# Designing a minibinder against a viral metagenome chaperone

The target is a chaperone from a viral metagenome, possibly one domain of it: MRKVGGSSSSRRSAAGSSYSSRGTASLRHLPNGVFIQLEAPYNVAFQEEFKKSIISKKRMWDANDKSWYVVKDQFDKLCHLLDKFYDEVLLLDFPKNEVAEDAWSKLWLLPGAPLEVVRATYKALAMLYHPDRGGDDAVMKLINGAYKEILGELVNGDT

The starting minibinder: QESYYYRIAEKIAEERAAAAASGEEEAAEFRIKQLEEILENYLKSDEKEKEIAQKFLKENYGVN

Folding the sequences together gives this model.
């Protein structure tokens, strides 16, 4: 694995300046429960894709909070969706002190790589080293652990 | 608060019994695992997190 250390807690979507009014989505970590809080400006296209991609038993709208509460196991999918429809995705209150420098290198990344690159790299490595394809289970565990650590680092590095 | 914890546990027992009777094993496994995960985290959750969990369980599982 390449060693990569990062400190950025936010990522920009690929949809640049002409869509800057698309706004900022926020994901807030809730430390003791099973949910993530999503706050995002209303976007019809996002809402349609979000509801197709995440089944109703993994999401709940709360009108008082103007937020979606999404089960934590949907985090990767949710980040991918948000990147497609919003200019910026903020990760809030994620654990701050879990990042080791070698987590980035385990994914063959430089520190601070964009979230889209982190997710794409993780998927590629998981497929390459999957035990069903002759991969080493210990390597797979390291890749999974590094991915989780980097997602947490994206919050901790910029506070 | 602690009584709600036991209502979640009761719902899990109900889901397991229904799964034994119904033949919807894959769907029951999903529901049971979700309920178990919420149960395992419920007592350590703060007041806001408990409120969210209760609303979620009421809407999706009928746990009042």
């Amino acid at each position: 694995m390449r060693k990569v250390g990062g400190s950025s807690s936010s990522r920009r979507s690929a949809a640049g300046s002409s869509y800057s009014s698309r706004g900022t989505a926020s994901l807030r970590h809730l430390p003791n429960g099973v949910f993530i809080q999503l706050e995002a400006p209303y976007n019809v296209a996002f809402q349609e894709e979000f509801k197709k991609s995440i089944i109703s038993k993994k999401r709940m709208w709360d009108a008082n909070d103007k937020s979606w509460y999404v089960v934590k196991d949907q985090f990767d999918k949710l980040c991918h969706l948000l990147d497609k429809f919003y200019d910026e995705v903020l990760l809030l209150d994620f654990p701050k002190n879990e990042v080791a420098e070698d987590a980035w290198s385990k994914l063959w990344l430089l520190p601070g790589a964009p979230l889209e690159v982190v997710r794409a790299t993780y998927k590629a490595l998981a497929m390459l080293y999957h035990p069903d394809r002759g991969g080493d289970d210990a390597v797979m565990k390291l890749i999974n652990g590094a991915y989780k650590e980097i997602l947490g680092e994206l919050v901790n590095g910029d506070t | 608060q602690e009584s709600y914890y036991y209502r979640i546990a009761e719902k899990i027992a109900e889901e397991r019994a229904a799964a034994a009777a119904s033949g919807e094993e894959e769907a029951a496994e999903f529901r049971i695992k979700q309920l178990e995960e919420i149960l395992e985290n419920y007592l350590k959750s703060d007041e806001k997190e408990k409120e969210i969990a209760q609303k979620f369980l009421k809407e999706n599982y009928g746990v009042n």

All structures and outcomes here are computed rather than measured, with each effect judged by comparing predicted interfaces.

## Candidate 1

What happens when the binder's lysine 48 is mutated to arginine and phenylalanine 56 to glutamine?

The calculation strongly disfavors the pair, so the starting design remains the incumbent. Lys48 originally forms a salt bridge with target Asp65, while Phe56 rests against target Phe35, Lys57 and Met60. The candidate cannot be placed reliably. Polar glutamine may suit that largely nonpolar patch poorly, though neither mutation is tested alone.

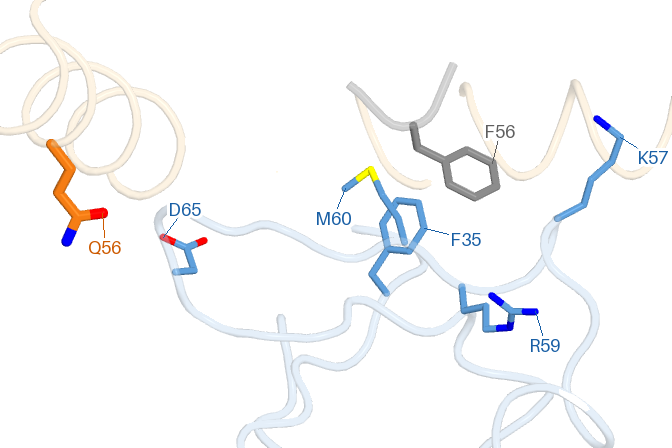
Phenylalanine 56 (gray) to glutamine (orange), overlaid on the earlier pose, with target residues including Phe35, Lys57 and Met60 in blue. Dashes in these pictures mark polar contacts in a single prediction; a bond that most other predictions lack is treated as absent in the text.

## Candidate 2

How does the binder respond to mutating glutamine 34 to aspartate?

This mutation is favored, and the candidate becomes the incumbent. In helix 2, Gln34 hydrogen bonds to the backbone of target Lys57. Asp34 instead lies against target Lys58 and Val71 and forms a salt bridge with that lysine, which probably outweighs having the target's negative Asp73 nearby. Binder Arg31 also gains contact with target Lys57, and binder Glu37 pairs with target Lys72.

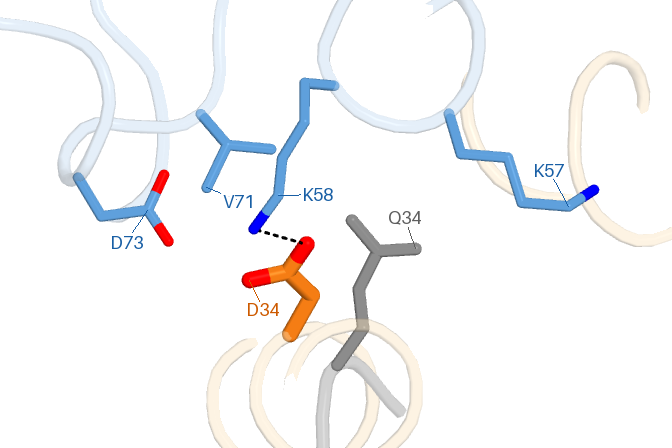
Glutamine 34 to aspartate, with target Lys57, Lys58, Val71 and Asp73.

## Candidate 3

What follows from mutating glutamate 49 to leucine and phenylalanine 56 to valine?

The candidate is heavily disfavored and dropped. In the incumbent's helix 3, Glu49 hydrogen bonds to target Asn32, and Phe56 nestles among target Phe35, Val71 and the stretch from Lys57 to Met60. With both replaced, no dependable arrangement emerges. Valine may be too small to fill the ring's place, and leucine's side chain cannot hydrogen bond.

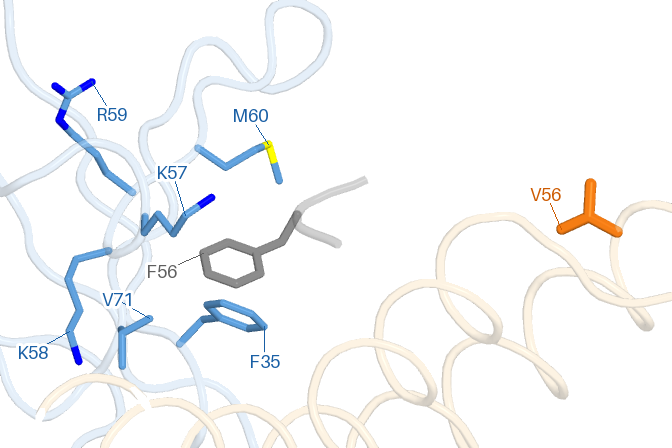
Phenylalanine 56 to valine, overlaid on the earlier pose, with target Phe35, Lys57 to Met60, and Val71.

## Candidate 4

How do phenylalanine 30 to serine and isoleucine 38 to tyrosine fare together?

They are strongly disfavored, and the incumbent stays. Binder Phe30 leans on target Ile55 and Lys58, whereas little Ser30 only grazes target Lys57. Tyr38 keeps isoleucine's contact with target Phe35, but the binder shifts, and its Asp34 salt bridge moves from target Lys58 to Lys57. Redistributing bulk along helix 2 may disturb how it sits.

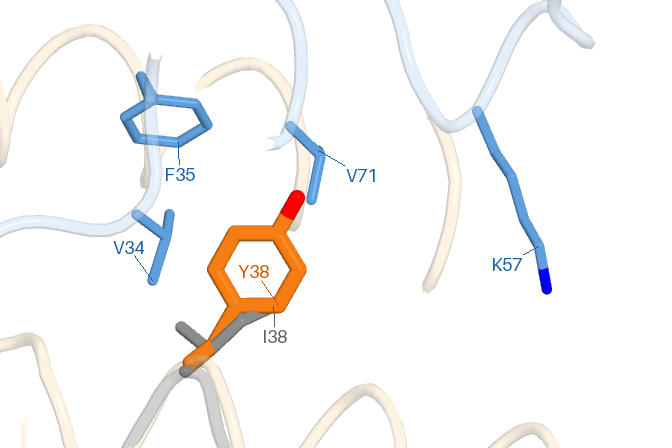
Isoleucine 38 to tyrosine, with the old binder overlaid on the new pose, beside target Val34, Phe35, Lys57 and Val71.

## Candidate 5

What about phenylalanine 30 to valine with aspartate 34 to isoleucine?

The calculation disfavors them by a wide margin, and neither is kept. Val30 loses the ring's contact with target Ile55 and scarcely reaches target Lys58. Ile34 still touches that lysine but has no charge to pair with it. The missing salt bridge and reduced packing could both contribute.

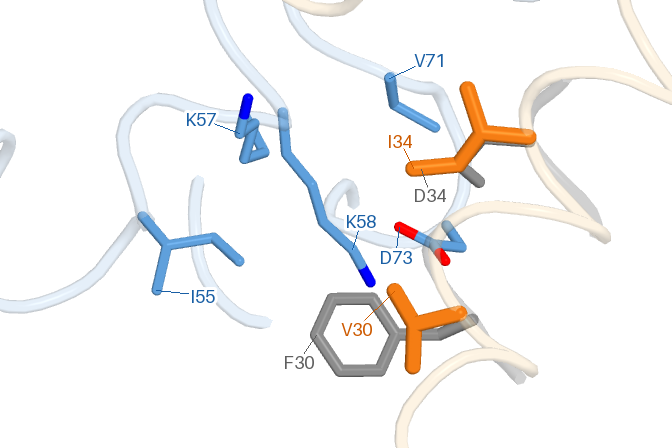
Aspartate 34 to isoleucine and phenylalanine 30 to valine, with target Ile55, Lys58 and Val71.

## Candidate 6

Where do isoleucine 38 to lysine and glutamate 49 to aspartate leave the binder?

It is sharply disfavored, so the incumbent holds. Ile38 normally meets target Phe35, and Glu49 reaches target Pro31 and Asn32, but the candidate's placement is uncertain. Lysine would bring charge to a nonpolar contact, while aspartate keeps glutamate's charge on a shorter arm. Either could be responsible.

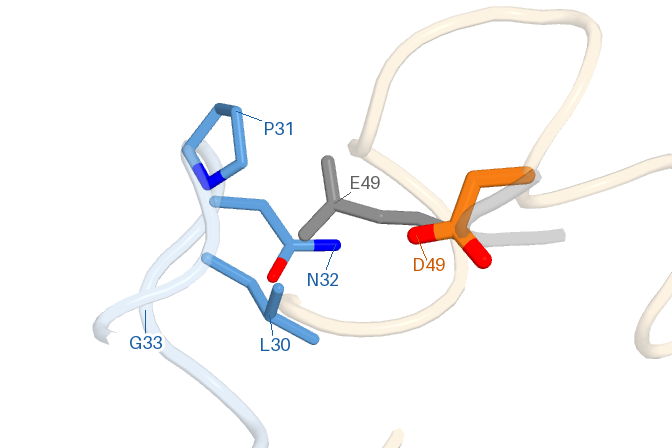
Glutamate 49 to aspartate, overlaid on the earlier pose, with target Leu30 to Gly33.

## Candidate 7

What comes of mutating aspartate 34 to glutamine and serine 45 to leucine?

This pair is strongly disfavored and set aside. It removes the charge that pairs with target Lys58 and, in a binder loop, the hydroxyl that hydrogen bonds to target Asn32. No convincing complex results. Since the starting design has a defined pose with Gln34, Leu45 probably adds to the damage.

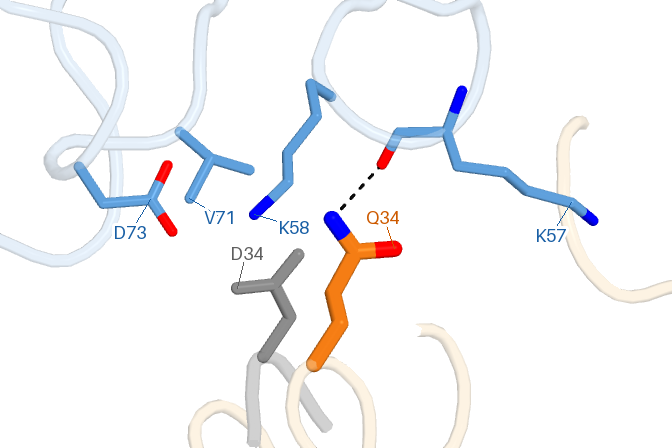
Aspartate 34 to glutamine, with target Lys57, Lys58, Val71 and Asp73.

## Candidate 8

How does binder helix 3 take isoleucine 52 to leucine and phenylalanine 56 to tryptophan?

The combination is greatly disfavored and goes no further. Leu52 retains contact with target Phe35 and Tyr69 and adds Met60. Trp56 touches target Phe35 and Met60 and hydrogen bonds to the Lys57 backbone, but gives up Lys58, Arg59 and Val71. Binder Asn60 also loses its bonds to the backbone of target Ser56 and Arg59, suggesting that the larger ring disrupts a close fit.

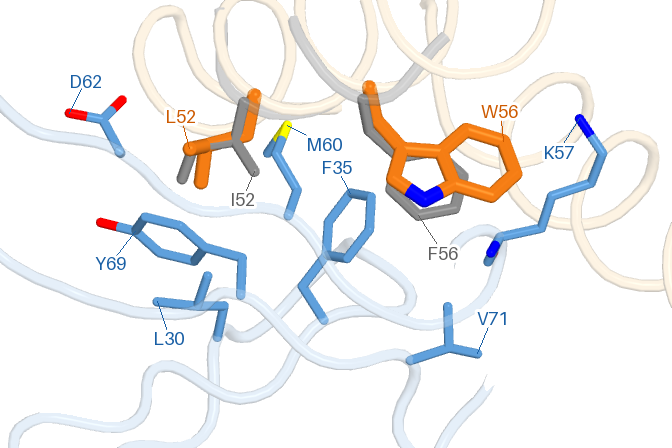
Phenylalanine 56 to tryptophan and isoleucine 52 to leucine, with target Phe35, Lys57, Met60 and Tyr69.

## Candidate 9

What is the effect of glutamate 49 to glycine and glutamate 59 to tyrosine?

The calculation has no clear preference, and the incumbent is retained. Gly49 gives up glutamate's contacts with target Pro31 and Asn32 and finds no lasting replacement. Tyr59 settles against target Met60, which Glu59 only brushes. The new packing may offset the loss, or the Glu49 contacts may contribute little.

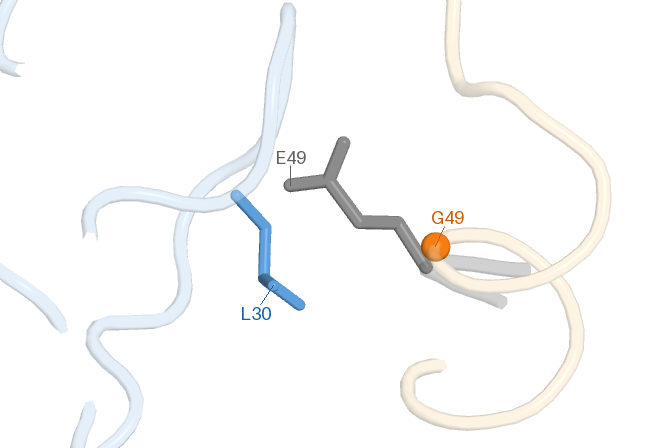
Glutamate 49 to glycine, with the old binder overlaid on the new pose, near target Leu30.

## Candidate 10

What does isoleucine 38 to phenylalanine do on its own?

It is strongly disfavored and is not carried forward. Phe38 keeps the contact with target Phe35 and adds target Val34. However, binder Arg31 parts from target Lys57, binder Asp34 leaves target Val71, and binder Glu49 loses its bond to the target's Asn32 backbone. A ring here seems too bulky for the surrounding fit, consistent with Tyr38 in candidate 4.

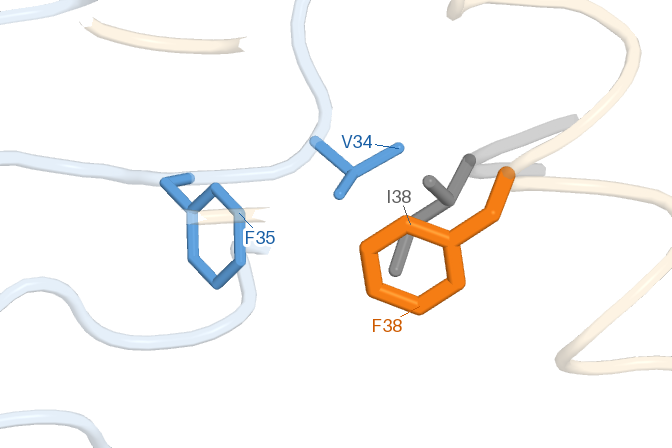
Isoleucine 38 to phenylalanine, with target Val34 and Phe35.

## Candidate 11

How does a candidate with aspartate 34 to glutamate and asparagine 41 to valine compare?

It is heavily disfavored, leaving the incumbent in place. Asp34 pairs with target Lys58, and Asn41 lies against target Asn32 and Val34; their replacements yield no trustworthy pose. Glutamate's extra length may misplace the charge, or branched valine may sit poorly in the helix.

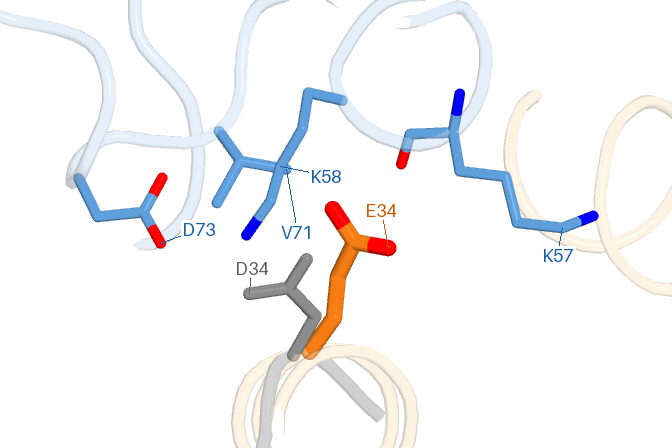
Aspartate 34 to glutamate, overlaid on the earlier pose, with target Lys57, Lys58, Val71 and Asp73.

## Candidate 12

What happens with phenylalanine 30 to glutamine and lysine 48 to arginine?

The calculation favors this candidate, making it the incumbent. Gln30 trades packing against target Ile55 and Lys58 for faint contact with Lys58 and Asp73. Arg48 keeps the salt bridge to target Asp65 and adds one to Asp62. Arginine's broad charged group can span neighboring acids and plausibly supplies the gain. In hindsight, Gln56 looks the likelier problem in candidate 1, and losing Phe30 may not by itself explain candidates 4 and 5.

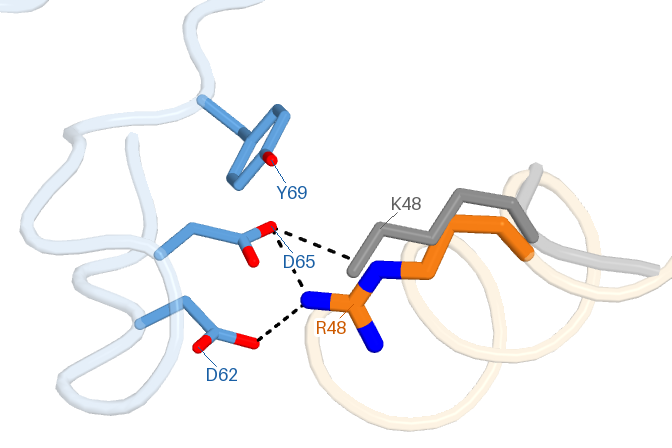
Lysine 48 to arginine, with target Asp62, Asp65 and Tyr69.

## Candidate 13

How does binder helix 2 take glutamine 30 to tryptophan and glutamate 37 to asparagine?

The pair is favored, and both mutations enter the incumbent. Where Gln30 hardly reaches the target, Trp30 lies against its Ile55, Lys57 and Lys58. Asn37 gives up the salt bridge to target Lys72 and only skims target Gly33 and Val34. A broad ring covering isoleucine and the lysines' hydrocarbon stems may more than repay that loss.

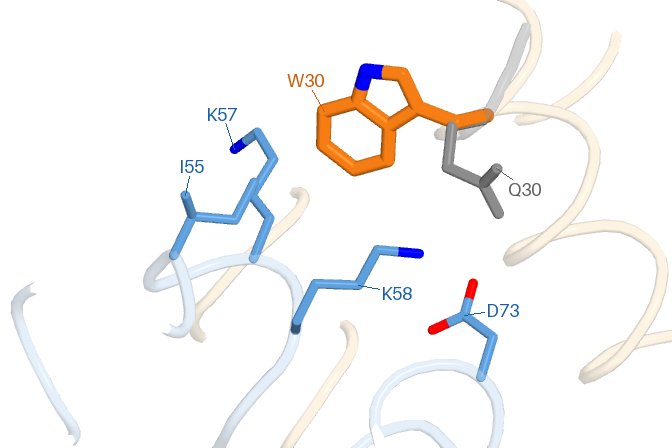
Glutamine 30 to tryptophan, with target Ile55, Lys57, Lys58 and Asp73.

## Candidate 14

What results from lysine 55 to threonine and phenylalanine 56 to leucine?

Strongly disfavored by the calculation, this candidate is discarded. Binder Lys55 lies along target Met60, hydrogen bonds to the Trp61 backbone and pairs with Asp62, while binder Phe56 fills the adjoining patch. The mutated binder has no reliable placement. Threonine lacks lysine's reach and charge, and leucine lacks a flat ring, so both may matter.

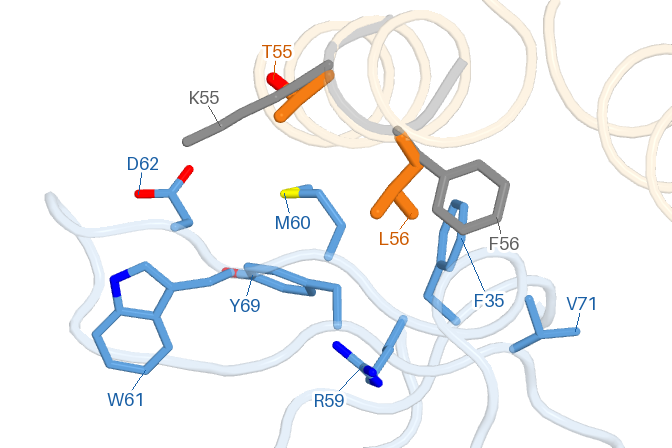
Phenylalanine 56 to leucine and lysine 55 to threonine, overlaid on the earlier pose, with target Phe35, Met60, Trp61 and Asp62.

## Candidate 15

How do tryptophan 30 to isoleucine and asparagine 60 to serine fare?

They are disfavored, and the incumbent stands. Ile30 reduces tryptophan's broad contact to a light touch on target Lys58. Ser60 preserves the contacts with target Lys57 but loses asparagine's hydrogen bonds to the backbone of target Ser56 and Arg59. Both replacements appear too small to do the same work.

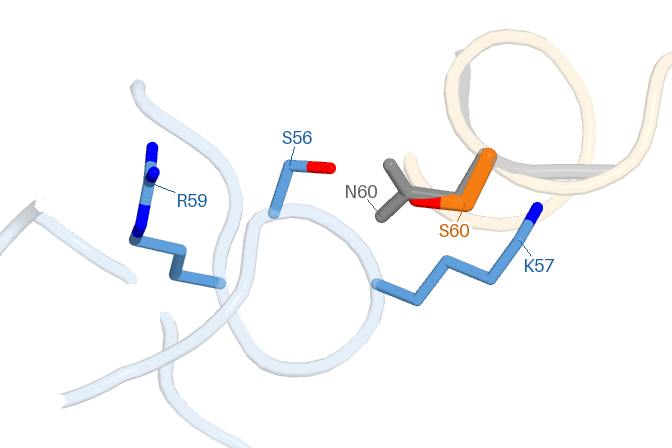
Asparagine 60 to serine, with target Ser56, Lys57 and Arg59.

## Candidate 16

What if the mutations are asparagine 60 to tyrosine and tyrosine 61 to aspartate?

The calculation disfavors them heavily, so neither stays. In the incumbent, both residues touch target Lys57, and Asn60 bonds to the neighboring target backbone. The candidate's position is unresolved. Tyr60 may crowd that backbone, while Asp61 removes a ring from beside the lysine.

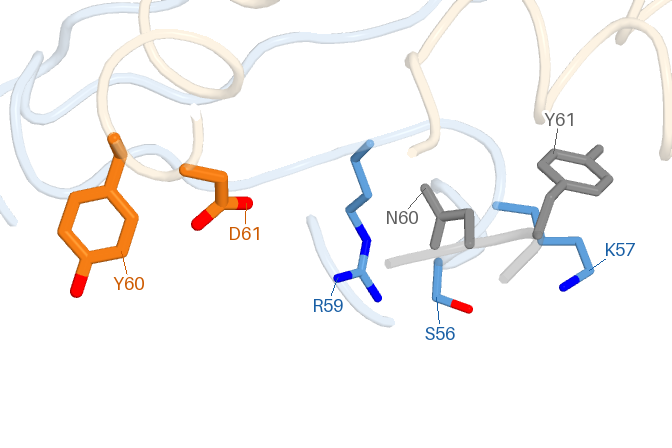
Asparagine 60 to tyrosine and tyrosine 61 to aspartate, overlaid on the earlier pose, with target Ser56, Lys57 and Arg59.

## Candidate 17

What does glutamate 49 to lysine do alone?

The charge reversal is strongly disfavored and rejected. Glu49 rests against target Pro31 and Asn32 and bonds to the latter's backbone; with Lys49, no credible pose appears. Because glycine is tolerated in candidate 9, albeit alongside another mutation, introducing a long positive side chain probably matters more than losing those contacts.

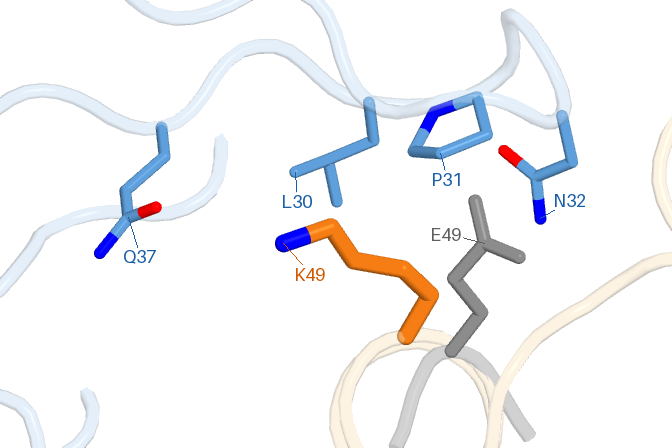
Glutamate 49 to lysine, overlaid on the earlier pose, with target Leu30, Pro31, Asn32 and Gln37.

## Candidate 18

What about isoleucine 38 to valine with glutamate 49 to arginine?

This pair is disfavored by a large margin, and the incumbent remains. The prediction is too uncertain to show what replaces the Ile38 contact with target Phe35 or the Glu49 contacts with target Pro31 and Asn32. Arg49 plausibly repeats the trouble with lysine, although the smaller Val38 could contribute.

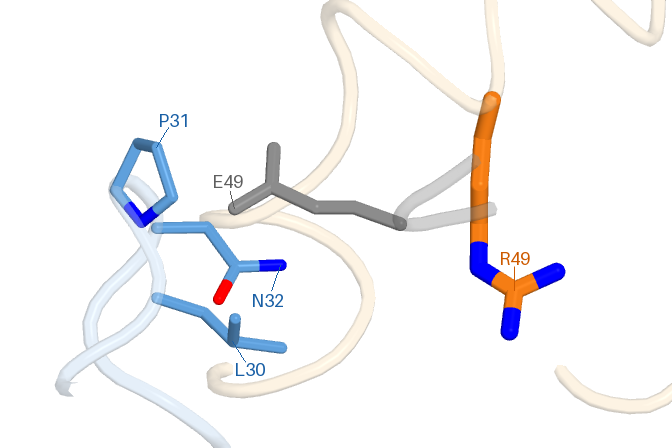
Glutamate 49 to arginine, overlaid on the earlier pose, with target Leu30, Pro31 and Asn32.

## Candidate 19

How does the binder respond to glutamate 49 to glutamine and tyrosine 61 to tryptophan?

The candidate is disfavored and is not adopted. Gln49 touches target Leu30 in place of Pro31 and Asn32, losing the backbone hydrogen bond. Trp61 keeps tyrosine's contact with target Lys57, but binder Trp30 loses its own contact there. These losses may outweigh the packing gained by binder Asp34 and Asn41.

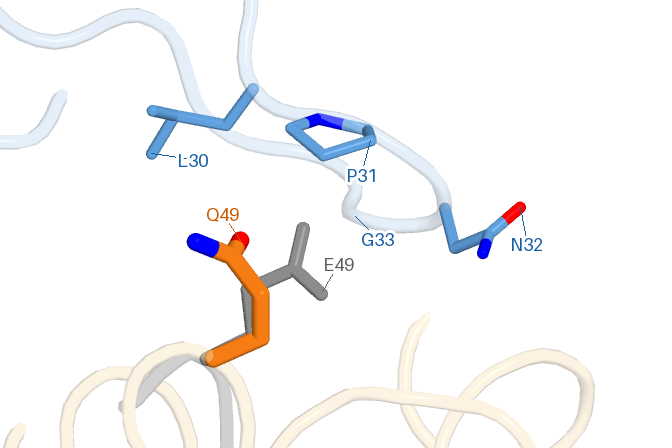
Glutamate 49 to glutamine, with target Leu30 to Gly33.

## What this target wants from a binder

Candidate 13 is the best design overall, strongly favored over the start and with a confidently predicted interface. Its net mutations are phenylalanine 30 to tryptophan, glutamine 34 to aspartate, glutamate 37 to asparagine and lysine 48 to arginine.

Its sequence: QESYYYRIAEKIAEERAAAAASGEEEAAEWRIKDLENILENYLKSDEREKEIAQKFLKENYGVN

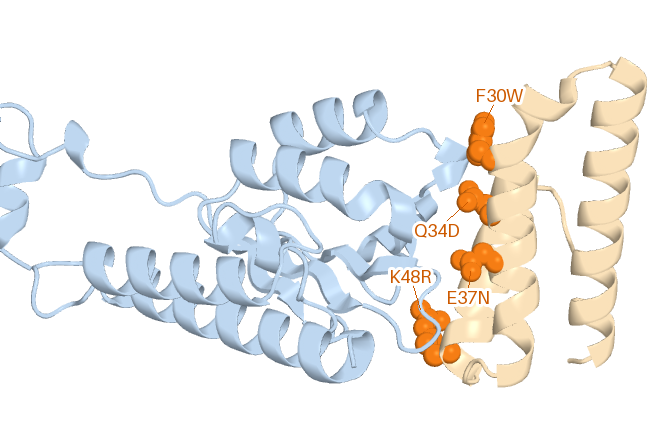
The final complex, with the target pale blue, the binder pale orange and side chains that differ from the start as orange spheres.

On binder helix 2, the predictions favor a short acid, Asp34, opposite target Lys58, the only gain traced to a single mutation. They also favor a broad ring, Trp30, over target Ile55, Lys57 and Lys58, and a medium-sized aliphatic residue, Ile38, against target Phe35.

On helix 3, they favor a nonpolar center, with Ile52 against target Phe35 and Tyr69, and Phe56 among target Phe35, Met60 and Val71. Around it, long positive side chains meet the target's acids: Arg48 reaches Asp62 and Asp65, and Lys55 reaches Asp62. The favored designs also keep the Asn60 amide bonded to the target backbone, the Tyr61 ring beside target Lys57, and the loop's small, polar Ser45 at target Asn32.

The predictions argue most directly against phenylalanine at binder position 38 and lysine at 49, and probably against rings and positive charges at those respective sites more generally; glutamate remains the safest choice at 49. Every candidate replacing Phe56, whether with something smaller, larger or more polar, is strongly disfavored. Although each carries a second mutation, the predictions consistently favor keeping that phenylalanine.